# A helical minibinder against microsporidian RPC6

The starting design was a 79-residue minibinder that laid two helices against RPC6, a subunit of DNA-directed RNA polymerase III from Microsporidia.

Target sequence: MIRGILDFIRSRPEGVVEEELSSEFPQMSKADVAKELNACLKRQEISLFRDKGVLYYKPSPINVDDYELTIYNLVSQSGGEGVWLKVIKDKTNMPHNLVGKVLRSMESKRIIKSVKCLKNNRKVYVLYDQVPSEEITGGTWFHDNDVDVECVARILEIIELFLEKNLAGREELPKYEDNPTLEDIMNYVRNVNILSIPLRLDDLETLADILVFDGKVEKLHSGPIARYRAFKPYAK

Starting binder sequence: REEKRRRYRRLLFEAFRLFKKVRKLAKNDDDKREFQRMVAVVFKRIIKRLRNDDFDDDDDDDLMYMFEMLQKLLERLER

Predicted structure:
């Protein structure tokens, strides 16, 4: 073999996908290529990167110490999803009190950056040049340190109240067409002005469905879109 | 305690996430419906505990057991 897999990866600092390795080394089976890649990863001669769902192999950075390289490899593999501090502590073989110091050193070198995950309000680490995934920066009304439990509880109560009001003054249960849609419920919830953060329609649907399975609400499917009615088990 | 409160808030988020995940499954059988009913019960129980500031150590074990059972049920449903 004139040039090995490691030397080829080193010649392509922008990254190499496994298909390129198969093309460059046709004398090697896919299993042999994978075995050599795993050996290089174990020796920390290369690093695995995830970007937009695609996996790349790149040479490991040479301007980092062994502790930094260990964290670098965890973070690079996470791509846009990032790695939570607790996961870094759990998966590294590093002295407990050193991890924070190493992370701060890597941040100062612009190797990694911290991003607040809106889903759970956790601080996660991504590569400095990495664009965080939409899941990390996407909207959610839950915050890890600031979950507004009272807001959630009140939304549930408001849904039940709104649906109970739709029954008021009627001699019989309203027909499908006379019951609110999910958007009608959303408009009512927004008008009550209790939301601490924007509520997505999908999140409201989930809360309404929780009430369905809790036996407080029934979901009507007899038309083109779902409609909702307060559950009355013995009503005619 | 603030530590228990943070733990219960995390569990509330996990219950919400599990409910969404099961809703997206293509299956339409009684096991899926029973799973969603169980998650709804857990979700409402956690809200009640957080709202009333009513925590004790025995509840932690019960909640962890219920989440372990829910994860095992979810794995069966996803097959």

Below, residues numbered above 100 belong to the target, and all others to the binder. On binder helix 1, F16 and F19 covered a largely nonpolar patch around F142, T206, L207 and I210, while K20 and R23 formed salt bridges along an acidic edge made of D202, D203, E205 and D209. On helix 2, A40, F43, I47 and L50 extended the packing from F213 to V149. K44 paired with D214, and R51 with E150 and E157.

All structures and binding outcomes here were predicted by computation, and none was measured. Each round was compared with the parent, the best design up to that point.

## The nonpolar patch and its borders

Round 1 combined F13->S, V39->G and I47->L, which according to the model likely enhanced binding. L47 reached V152 as well as A153, suggesting that leucine's branching suited this surface. S13 still touched F142 despite losing the ring, and position 39 had no lasting target contact before or after. Elsewhere, F16 gained I210, while F19 and R33 loosened from F213. No substitution could be credited alone, and all three were carried forward.

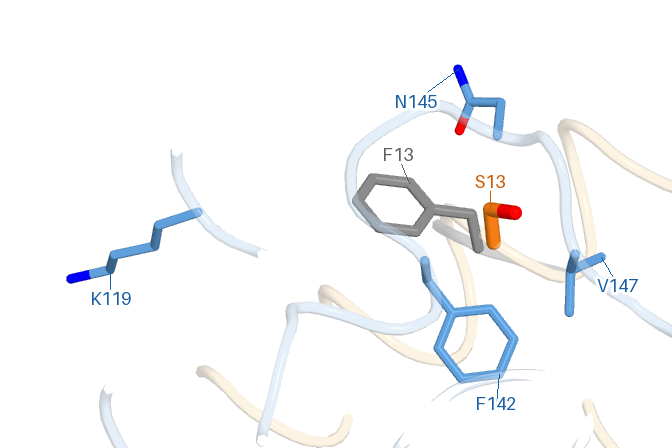
F13->S is shown with the old side chain in gray, the new one in orange, and target K119, F142, N145 and V147 in blue. Dashes in these pictures mark polar contacts in a single prediction; the description keeps to bonds found in a majority of the models.

In round 2, once L12->E, S13->E and F16->M were in the sequence, predicted affinity was far lower. All three parent residues had touched F142, and the variant could not be placed reliably. Putting carboxylates beside an aromatic ring while removing the broad face of F16 probably disrupted the nonpolar packing.

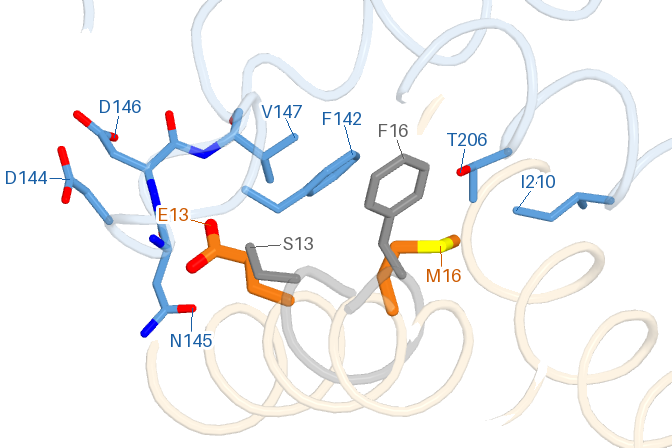
F16->M and S13->E are laid onto the parent's pose near target F142, V147, T206 and I210.

Following K20->N, Q36->F and K44->T in round 3, modelled binding was reduced. N20 offered a hydrogen bond to T206 in place of salt bridges to D202 and D203. T44 touched D214 without pairing with its charge and no longer reached I210, while F36 kept the contact with F213. Lost charge pairing was a plausible cause, although F16 also slipped off I210.

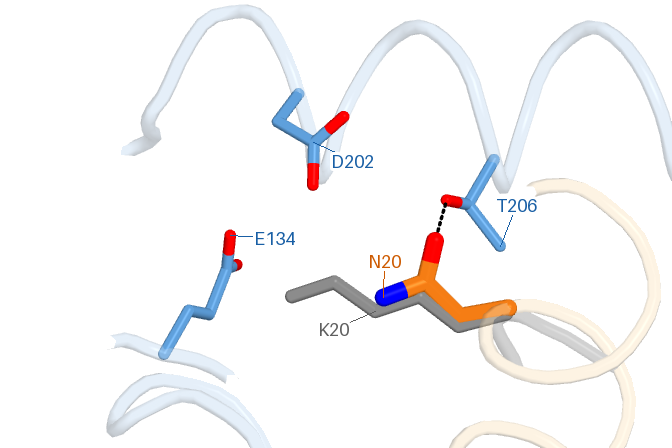
K20->N is shown near target E134, D202 and T206, with the parent laid onto the new pose.

With Q36->H and A40->R in round 4, the computed interaction suffered badly. Q36 had rested on F213, and A40 had sat against I210, F213 and D214. No dependable bound arrangement emerged, possibly because a space suited to a methyl group could not hold arginine.

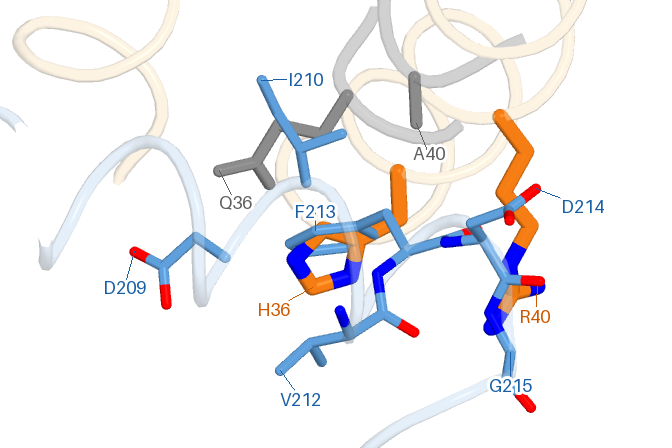
A40->R and Q36->H are laid onto the parent's pose near target I210, F213 and D214.

Round 5 introduced L12->V and F19->M, which the model suggested had little effect on binding. Position 12 shifted from F142 to V147. M19 only grazed T206 and I210, where phenylalanine had packed along with D209, so the ring appeared dispensable in this setting. The parent was retained.

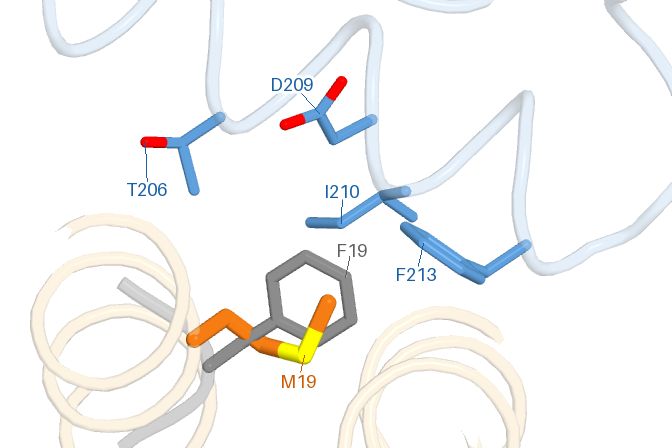
F19->M is shown beside target T206, D209, I210 and F213.

Once round 6 had introduced F16->V, R33->Y and L50->N, expected affinity was much lower. F16 had spanned the central patch, L50 had covered V149, and R33 had merely brushed F213. The variant had no reliable placement, perhaps because short valine and polar asparagine left the nonpolar surfaces poorly covered.

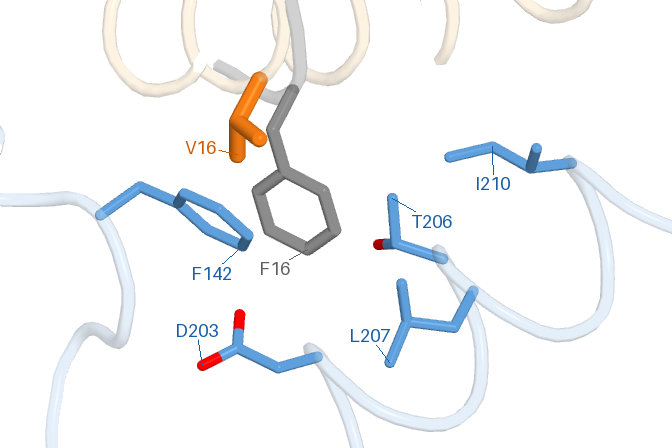
F16->V is laid onto the parent's pose among target F142, D203, T206, L207 and I210.

## The acidic edge and neighbouring aromatic residues

After R23->K and L47->E in round 7, predicted binding fell sharply. R23 had bridged D202, E205 and D209 and donated a hydrogen bond to T206, a network that lysine's single amino group would struggle to match. Glutamate also brought charge to a position that had faced nonpolar V152 and A153. Either change could explain why no convincing complex was found.

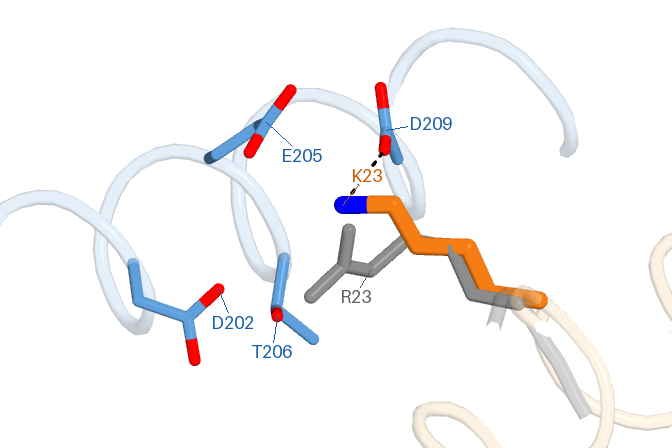
R23->K is shown beside target D202, E205, T206 and D209.

For the round 8 variant, carrying F19->W and R33->K, the modelled interaction suffered greatly. W19 kept the contacts of phenylalanine and added F213, which K33 only brushed, as arginine had. However, S13 lost F142 and A40 lost D214. The larger ring may have shifted the helices, but these contacts did not readily explain so large a decline.

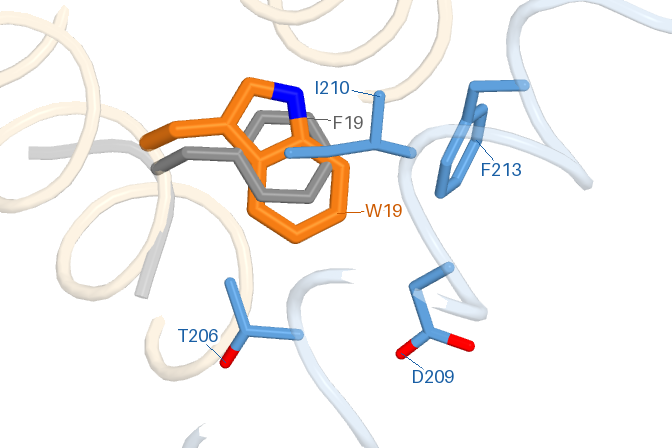
F19->W is shown near target T206, D209, I210 and F213, with the parent laid onto the new pose.

Round 9 brought L12->F, R23->V and L50->Y, which by the model's account likely weakened binding severely. Valine could not reproduce the salt bridges of R23, and the new rings may have crowded F142 and V149, where the leucines had rested. Without a trustworthy structure, these explanations remained tentative.

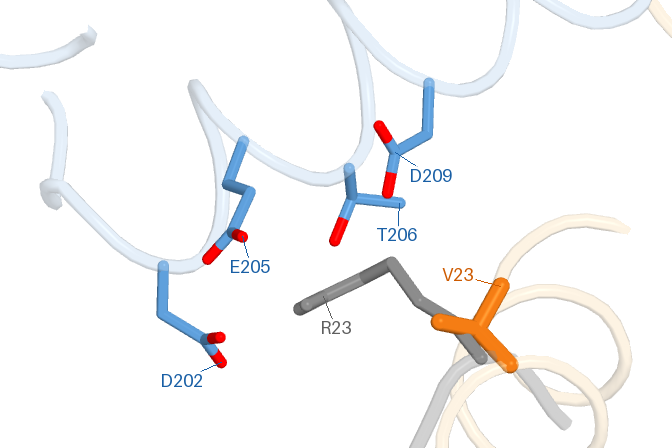
R23->V is laid onto the parent's pose near target D202, E205, T206 and D209.

With R10->Y, R23->H and R33->Q in place in round 10, computed affinity was lower. Y10 found new contacts with L118 and K119, and Q33 remained marginal at F213. H23 formed hydrogen bonds to E205 and D209, but the salt bridges disappeared. A shorter, mostly neutral side chain probably served this acidic edge less well.

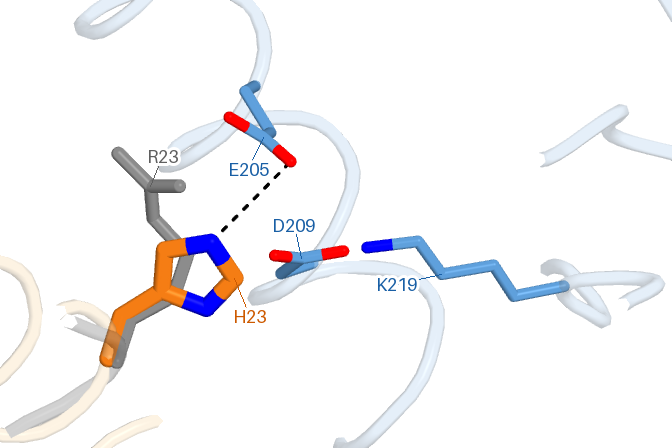
R23->H is shown near target E205, D209 and K219, with the parent laid onto the new pose.

Following F16->L, F19->Y and K20->E in round 11, predicted binding was greatly reduced. The variant's position on the target was uncertain. E20 would be expected to repel D202 and D203, the former partners of lysine, while the other substitutions may have disturbed packing around T206 and I210.

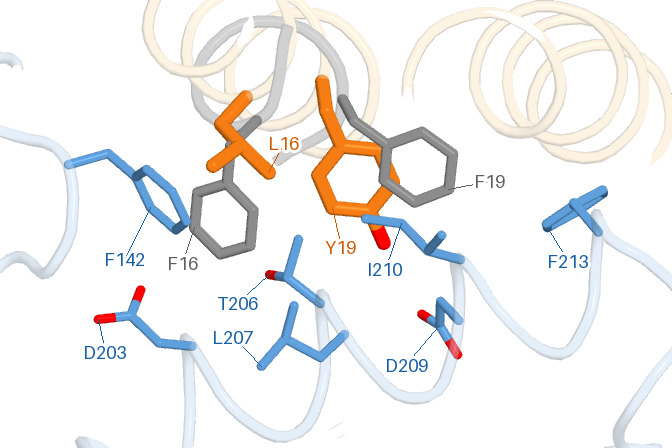
F16->L and F19->Y are laid onto the parent's pose near target F142, T206, I210 and F213.

In round 12, F19->M, Q36->M and D57->E left the modelled interaction essentially unaffected. M19 retained only I210, M36 rested on F213 as glutamine had, and position 57 on helix 3 stayed out of the interface. The loss of packing between A40 and D214, and between F43 and L207, had no evident net cost. The parent was kept.

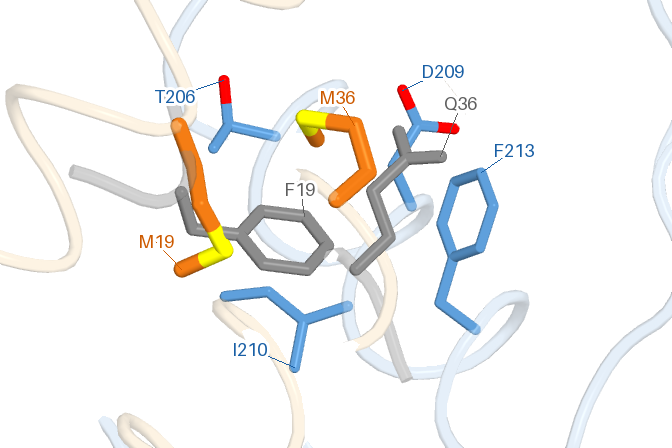
F19->M and Q36->M are shown beside target T206, D209, I210 and F213.

## The helix 2 face and the rim at target F213

Round 13 combined L12->I, F19->E and F43->Y, and the model indicated that binding was likely much diminished. L12 had touched F142, and F43 had nestled among F142, V152, L207 and I210. No credible complex emerged. A hydroxyl in that nonpolar pocket and a carboxylate near D209 were both plausible liabilities.

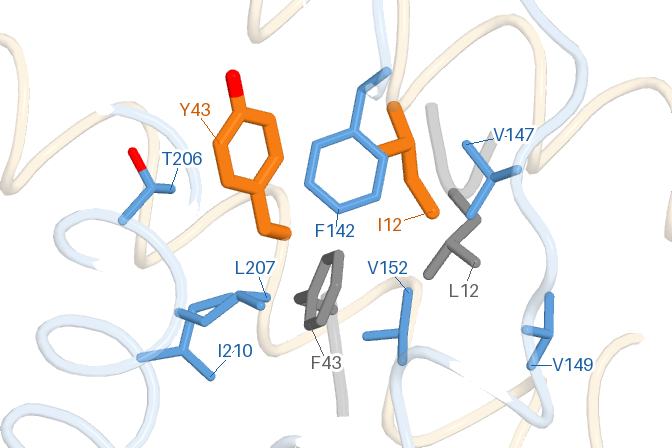
F43->Y and L12->I are shown near target F142, V147, V152, L207 and I210.

Once R9->K and K44->M were present in round 14, predicted affinity was higher. K9 added V149 to the existing contact with V147. M44 gave up the salt bridge to D214 but packed against that residue, kept I210 and reached L156. The extra nonpolar contact may have outweighed the lost charge pair, although neither substitution was tested alone. Both passed into the new parent.

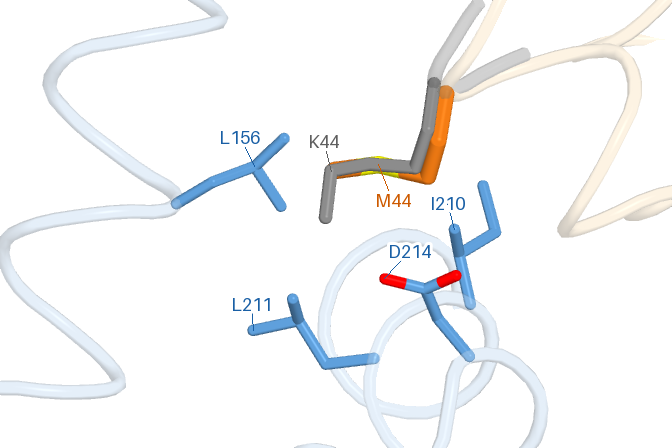
K44->M is shown among target L156, I210, L211 and D214.

After F19->V, Q36->M and D62->E in round 15, computed binding was reduced. V19 touched T206 and I210, whereas F19 in the new parent had touched D209 and I210. M36 stayed on F213, now joined by R33, and position 62 made no steady target contact. Short, branched valine may have filled its site less well than phenylalanine or methionine.

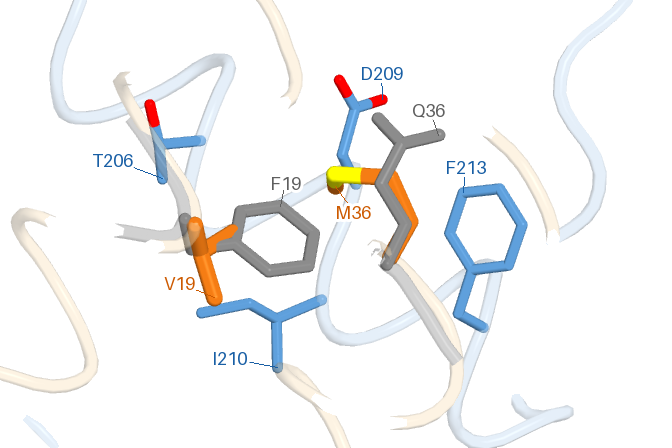
F19->V and Q36->M are shown near target T206, D209, I210 and F213, with the parent laid onto the new pose.

With R5->E, E14->Q and R33->H in round 16, the predicted interaction suffered. Positions 5 and 14 had no persistent target contacts, while H33 settled against F213, which arginine had only skimmed. F19 gained packing with F213 and R23 with T206, but L12 lost V147 and R23 no longer packed against D209. This mixed exchange offered no clear explanation.

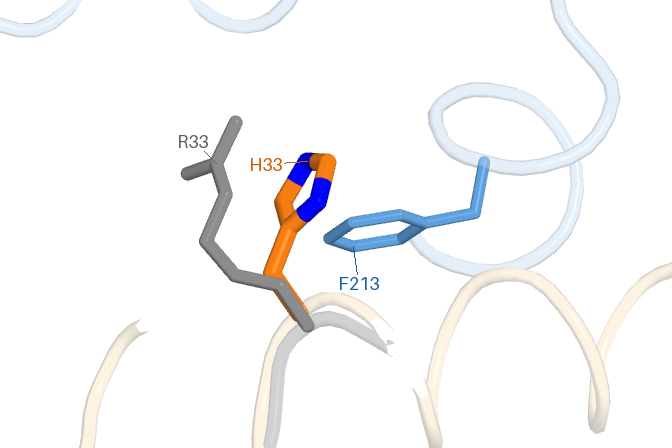
R33->H is shown beside target F213, with the parent laid onto the new pose.

Round 17 paired F19->V with Q36->M, which the model suggested likely diminished binding. V19 again exchanged D209 for T206, and M36 kept F213, so the decline did not require D62->E. Because M36 had been tolerated alongside M19, valine was the likelier cause, though that comparison involved an earlier parent.

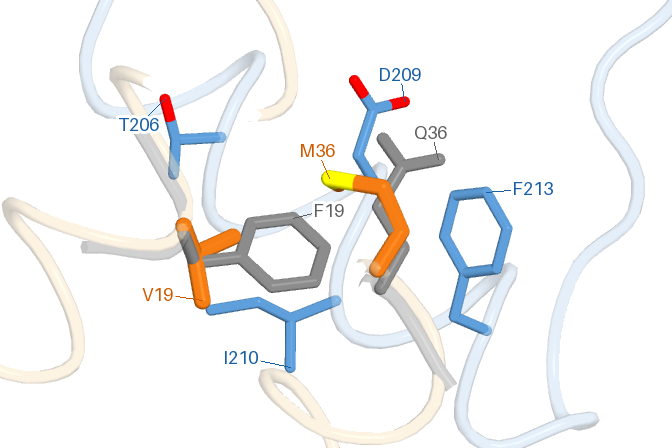
F19->V and Q36->M are shown against target T206, D209, I210 and F213.

Once round 18 had introduced K21->R and R33->H, expected affinity was lower. Position 21 stayed clear of the target. H33 and F19 again packed against F213, and R23 against T206, but K24 lost a salt bridge to D202. The recurrence cast suspicion on H33 without isolating it.

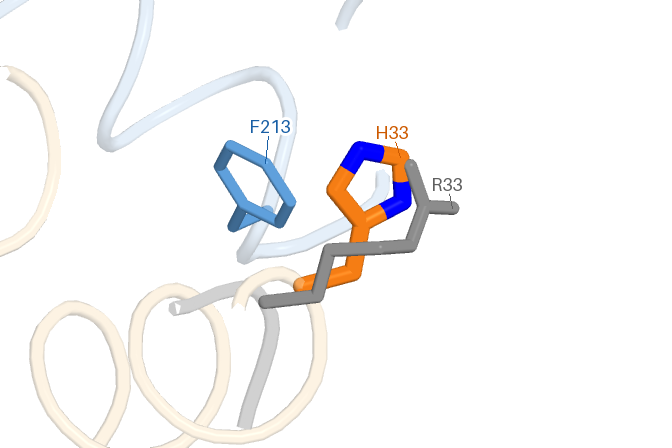
R33->H is shown next to target F213.

## The interface as a whole

The best design came from round 14 and was predicted to bind better than the start. It carried R9->K, F13->S, V39->G, K44->M and I47->L.

Final binder sequence: REEKRRRYKRLLSEAFRLFKKVRKLAKNDDDKREFQRMGAVVFMRILKRLRNDDFDDDDDDDLMYMFEMLQKLLERLER

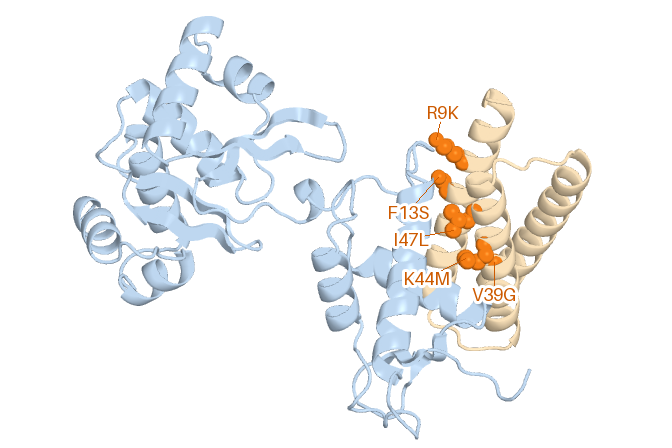
The final complex is shown with the target in pale blue, the binder in pale orange, and side chains that differ from the start as orange spheres.

The predictions favored a nonpolar center bordered by positive charge. F16 and F43 supplied aromatic faces to target F142, L207 and I210, with a small A40 close beside them. Flexible M44 reached L156, L47 covered V152 and A153, and K9, L12 and L50 covered the region around V147 and V149. At the borders, K20, K24 and especially R23 met the acidic stretch from D202 to D209, while R51 paired with E150 and E157. Position 13 accommodated serine, and position 19 accepted phenylalanine or methionine.

The predictions disfavored variants that put acidic residues against the nonpolar patch or the acidic edge, replaced F16 or R23, placed arginine at position 40, or added polarity at positions 43, 47 or 50. Variants with valine or tryptophan at position 19 also fared worse, and extra contact with target F213 did not by itself signal improvement. Because substitutions were always made in groups, these preferences were firmer for combinations than for any single residue.